# A helical minibinder at the surface of a di-iron protein

The starting design is a 63-residue minibinder whose two helices and connecting loop lie against a bacterial iron-sulfur cluster repair di-iron protein. Nothing here has been made or assayed; all structures and outcomes are computed.

Target: MKKRATQTLEEEHHIIQKVVGVMAILVEDLDKGKKPEVGILRNLVEFMQVFADKCHHGKEESILFPLLESKGVPVNGCPLGILIHEHQNGRKLVAELGEATEAYVEGKPEGHNLLRTSLQGLVNLYPNHIWKEDYLLFPMTDKILNEEEQQDLVEKFELVERTIGLDVHHRFEQLAATLAEK

Starting design: SKELERAQQELAFAYEAILWLQQGLKINKSKNVRKIMKEQLAQAKVEYKATKAEVKRAAKRAQ

On the binder's first helix, Phe13 and Ala17 meet target Trp131, while Trp20 lies between target Pro79 and Lys132. The loop passes target Gly72, and the second helix rests Ile36 and Met37 on target Met140. Throughout, residues numbered above 63 are the target's. Each candidate modifies the current lead, the best design so far, and only improvements carry forward.

## The inner faces of the helices

Problem: Would Leu21Phe with Gly24Tyr give a better binder?

Solution: No, a far worse one is predicted. These first-helix positions originally graze Leu136 and Cys78, respectively. The candidate cannot be placed reliably, perhaps because two added rings crowd the interface.

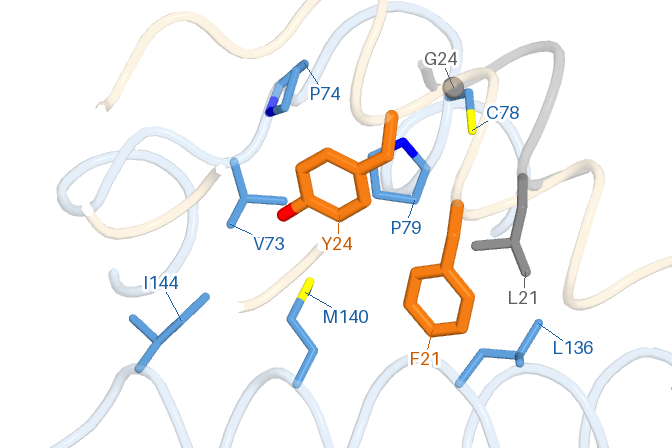
Leu21Phe and Gly24Tyr near Cys78 and Leu136, with old side chains gray, new ones orange and target residues blue. Each close-up shows one of several predicted models, with close polar atoms joined by dashes; a bond that most other predictions lack is treated as absent in the text.

Problem: What does Leu21Val do to affinity?

Solution: It sharply lowers predicted affinity. Both side chains only brush Leu136, so the contacts do not explain the loss. Valine's weaker preference for helices may contribute.

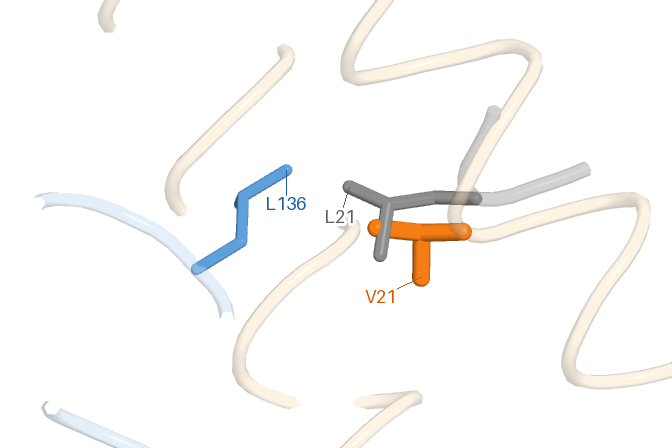
Leu21Val beside target Leu136.

Problem: Does Gln9Phe with Gln40Tyr bind more tightly or more loosely?

Solution: Far more loosely, in the prediction. Gln9 skims Pro127, while second-helix Gln40 hydrogen-bonds to the Leu136 backbone. With both replaced, no dependable pose emerges, and neither can be blamed alone.

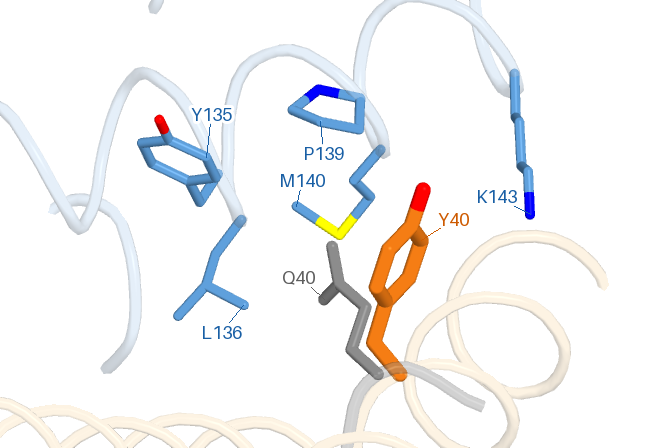
Gln40Tyr near target Tyr135, Leu136 and Met140.

Problem: How would Gly24Val with Gln40Phe change the interaction?

Solution: It is expected to weaken it. Val24 reaches Cys78, and Phe40 trades the backbone hydrogen bond for nonpolar contacts including Val73, Pro79 and Met140. The binder shifts, separating Glu16 from Asn128 and Trp20 from Pro79 and Leu83, which may outweigh the added packing.

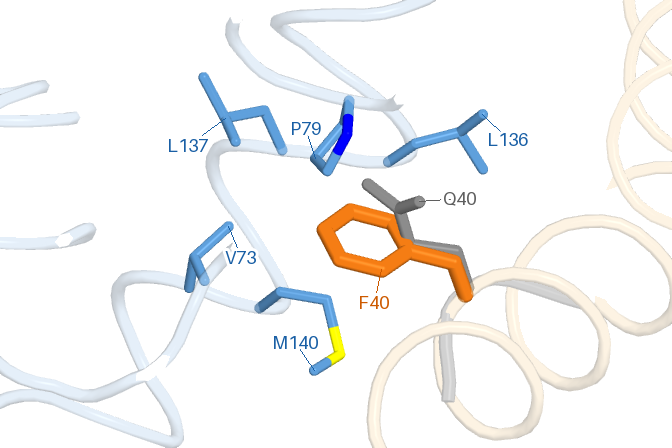
Gln40Phe near target Val73, Pro79 and Met140, with the old binder laid onto the new pose.

## Around target Lys132 and the interface edges

Problem: Would Glu16Asp with Trp20Met make a better binder?

Solution: Yes, by prediction, and it becomes the current lead. Position 16 exchanges a hydrogen bond to Asn128 for a salt bridge with Lys132. Flexible Met20 keeps Cys78, Pro79, Ile82 and Lys132 while releasing Leu83 and Leu136. Either charge pairing or an easier fit could be responsible.

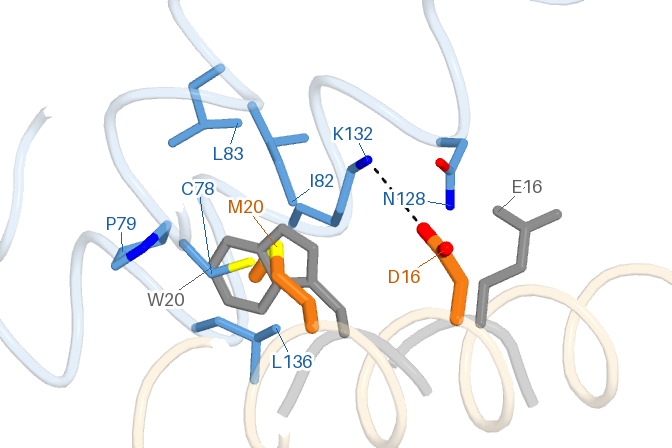
Glu16Asp and Trp20Met near target Pro79, Asn128 and Lys132.

Problem: What happens to affinity with Phe13Val and Met20Tyr?

Solution: Computed affinity falls steeply. Val13 retains Trp131 but loses Pro127 and Asn128, while Tyr20 adds Leu136. Lost coverage at 13 is a plausible cause, though a rigid ring at 20 may also cost something.

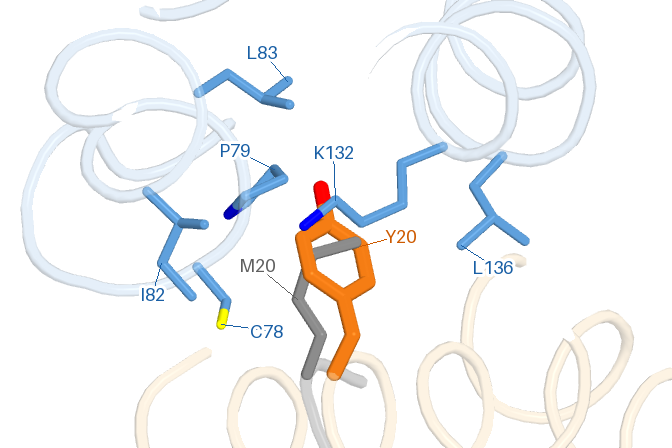
Met20Tyr near target Pro79, Ile82 and Leu136.

Problem: Does Glu47Asp tighten or loosen binding?

Solution: Neither; predicted binding is about the same. Second-helix Glu47 only grazes Trp131, and the shorter aspartate has no lasting contact, so little seems at stake. Glu47 stays.

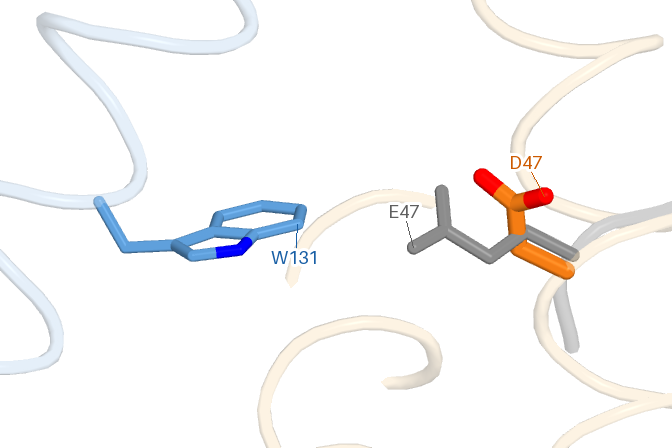
Glu47Asp near target Trp131.

Problem: How would Asp16Gly with Gly24Val affect the interaction?

Solution: It would greatly weaken the modelled interaction. No trustworthy pose remains. Glycine cannot make Asp16's salt bridge to Lys132 and may loosen the helix, while valine adds bulk beside Cys78.

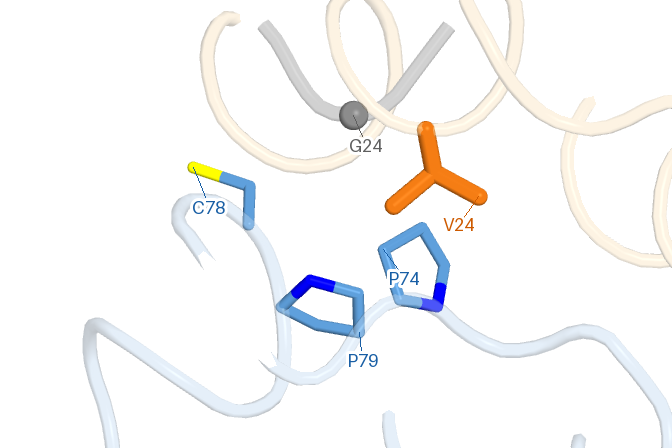
Gly24Val near target Pro74, Cys78 and Pro79.

Problem: Would Asp16Gln with Asn32Phe improve the binder?

Solution: No, it is predicted to be much worse. Neutral Gln16 swaps the Lys132 salt bridge for a hydrogen bond to Asn128. Phe32, early in the second helix, settles against Ile144, but Met20 loses Pro79 and Ser30 loses Gly72. The new nonpolar contact apparently cannot compensate.

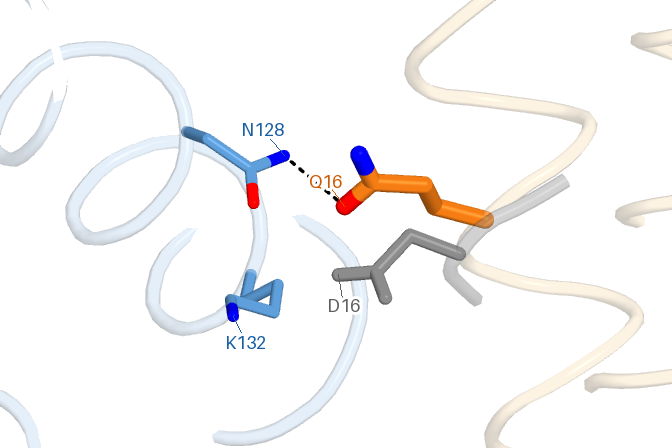
Asp16Gln near target Asn128 and Lys132.

Problem: What does Asp16Glu with Asn32His do to affinity?

Solution: It lowers expected affinity. Glu16 keeps the Lys132 salt bridge and hydrogen-bonds to Asn128, but approaches negatively charged Glu86. His32 merely skims Lys143 and Ile144. Repulsion or the histidine could be the cost; this pair cannot separate them.

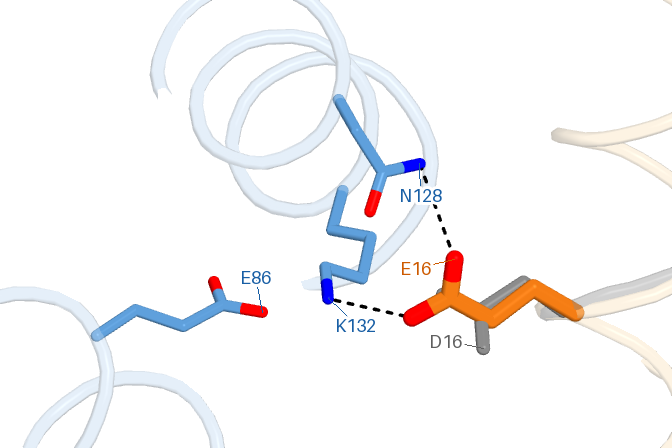
Asp16Glu among target Glu86, Asn128 and Lys132.

## The target's Trp131 and Met140 patches

Problem: Does the Ala14Val candidate bind more tightly or more loosely?

Solution: More tightly, as modelled, and it becomes the current lead. First-helix Ala14 has no persistent target contact, whereas valine reaches Trp131. This lone substitution earns the credit, probably by covering more of the nonpolar ring.

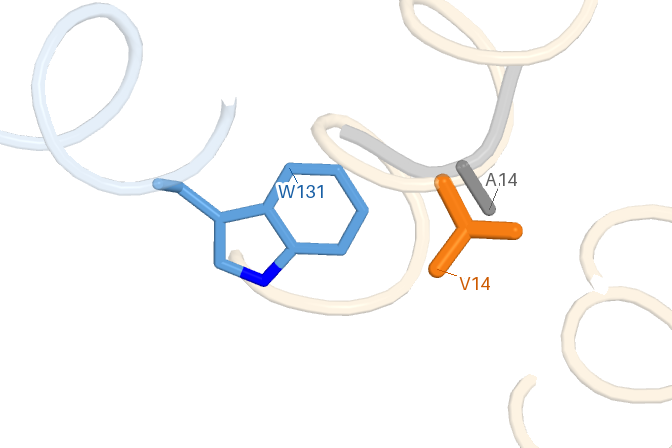
Ala14Val beside target Trp131.

Problem: How would Glu10Asp with Phe13Met change the interaction?

Solution: It is predicted to weaken it. Shorter Asp10 loses glutamate's hydrogen bond to Trp131. Met13 touches the same residues as phenylalanine, but may cover them less well than a flat ring.

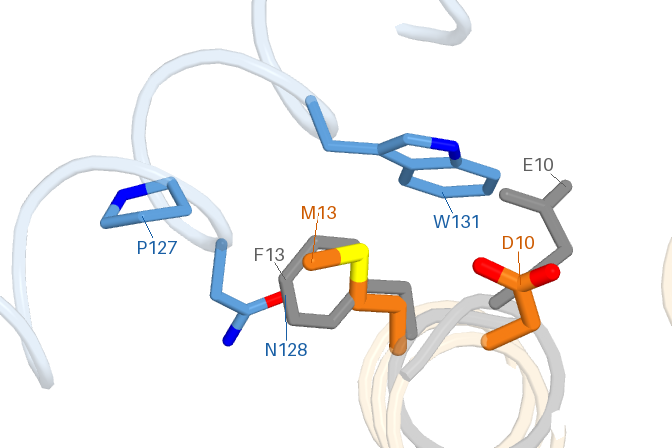
Glu10Asp and Phe13Met near target Pro127, Asn128 and Trp131.

Problem: Would Ile36Val with Met37Phe yield a better binder?

Solution: No, the computed result is far worse. Smaller Val36 loses Ile144. Phe37 gains Pro79, but Met20, Ser30 and Gln40 each give up a contact, suggesting that redistributing bulk disturbs the wider fit.

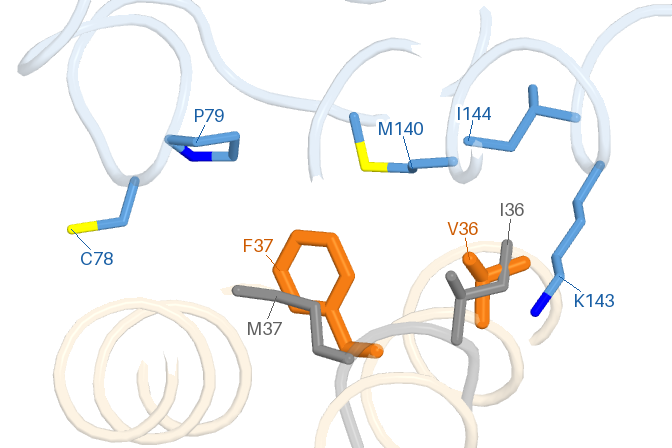
Ile36Val and Met37Phe near target Pro79, Met140 and Ile144.

Problem: What does Ile36Asn do to affinity?

Solution: It greatly lowers predicted affinity. Ile36 lies against Met140, Lys143 and Ile144; with asparagine, the binder finds no convincing placement. A polar amide probably suits this largely greasy patch poorly.

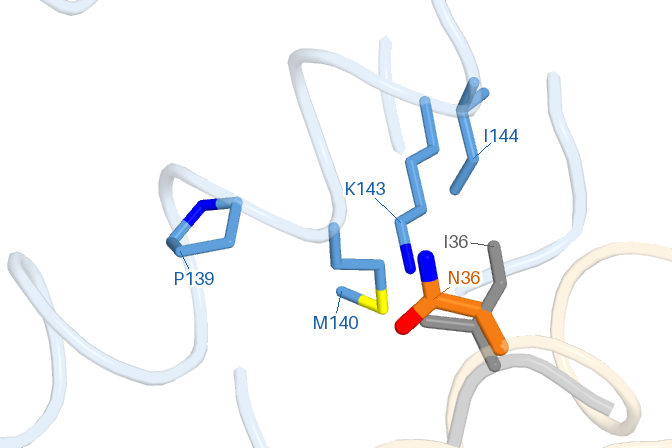
Ile36Asn near target Met140, Lys143 and Ile144.

Problem: Does Phe13Trp with Ser30Asn bind more tightly or more loosely?

Solution: Neither; it is expected to bind about as well. Trp13 keeps Pro127, Asn128 and Trp131, and loop residue Asn30 keeps Gly72. Elsewhere, gains such as Glu47 meeting Tyr135 may offset losses such as Ile27 leaving Gly77. The current lead stands.

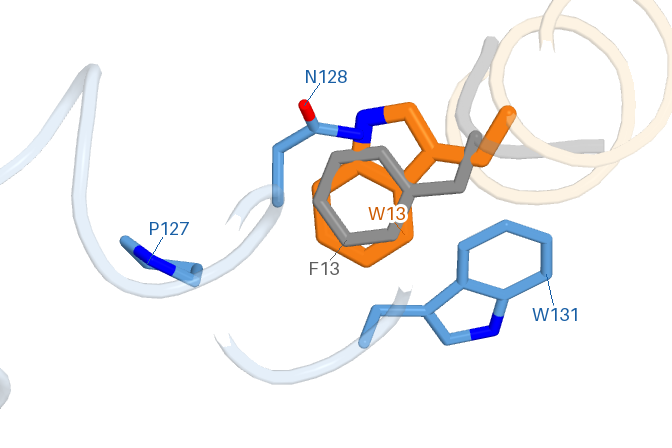
Phe13Trp near target Pro127, Asn128 and Trp131.

Problem: How would Phe13Trp with Asp16Glu alter the interaction?

Solution: It would strengthen the modelled interaction, and both carry forward. Trp13 spreads a larger ring over the same residues. Asp16, by now only brushing Asn128, gives way to a glutamate that hydrogen-bonds there and forms a salt bridge with Lys132, despite nearby Glu86. Neither substitution brings a gain in its earlier pairing, so context seems to matter.

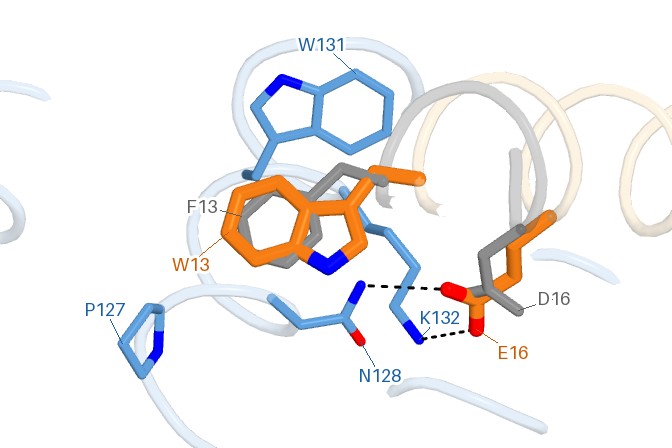
Phe13Trp and Asp16Glu near target Asn128, Trp131 and Lys132.

Problem: Would Glu16Asp with Ile36Tyr give a better binder?

Solution: No, a much poorer one is predicted. Asp16 loses its hold on Asn128 and Lys132. Tyr36 gains Pro139 and a hydrogen bond to the Met140 backbone but loses Ile144, while Met37 leaves Met140. Either site could account for the drop.

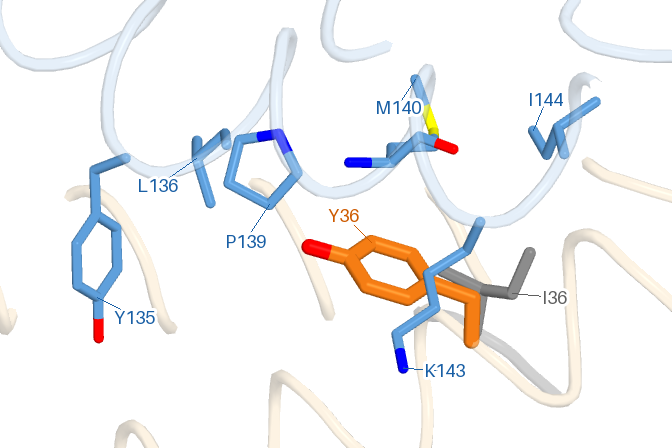
Ile36Tyr near target Pro139, Met140 and Ile144.

Problem: What do Met20Ile and Ile36Asp do to affinity?

Solution: They lower computed affinity severely. Branched Ile20 loses Cys78 and Lys132. Asp36 forms a salt bridge with Lys143 but loses Ile144, and placing a charge against Met140 is probably costly.

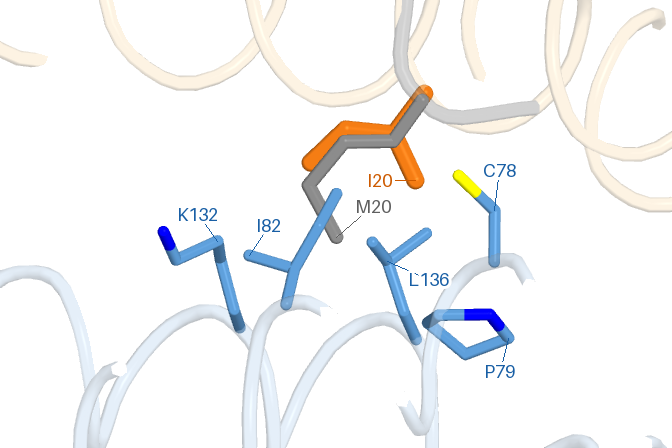
Met20Ile near target Cys78, Ile82 and Lys132.

## The whole interface

The best design carries Phe13Trp, Ala14Val and Trp20Met, with position 16 back at glutamate. It is predicted to bind far better than the start, with a confidently modelled interface.

Final design: SKELERAQQELAWVYEAILMLQQGLKINKSKNVRKIMKEQLAQAKVEYKATKAEVKRAAKRAQ

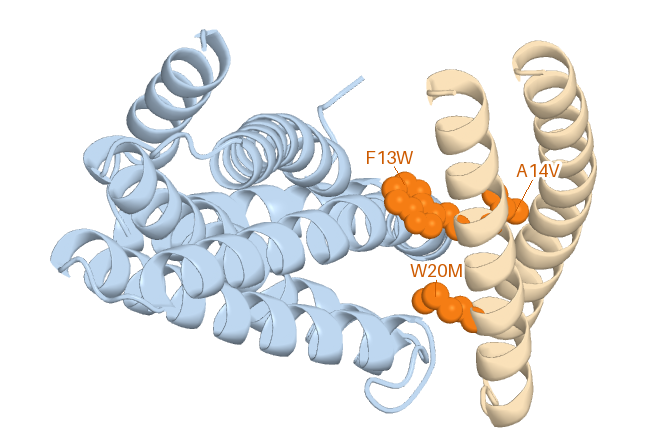
The final complex, with the target pale blue, the binder pale orange and side chains that differ from the start as orange spheres.

On the binder's first helix, the predictions favor an aromatic residue at 13 and valine at 14 against target Trp131, an acid at 16 that reaches Lys132, flexible methionine at 20, and leucine at 21. On the second, they favor isoleucine at 36, spanning Met140 to Ile144, with methionine at 37 and glutamine at 40 bonding to the Leu136 backbone.

They disfavor valine at 21 and polar residues at 36, where every replacement belongs to a far worse candidate. Paired substitutions also caution against a neutral residue at 16, added bulk at 24, and rings at 32, 37 or 40, even when these add contacts.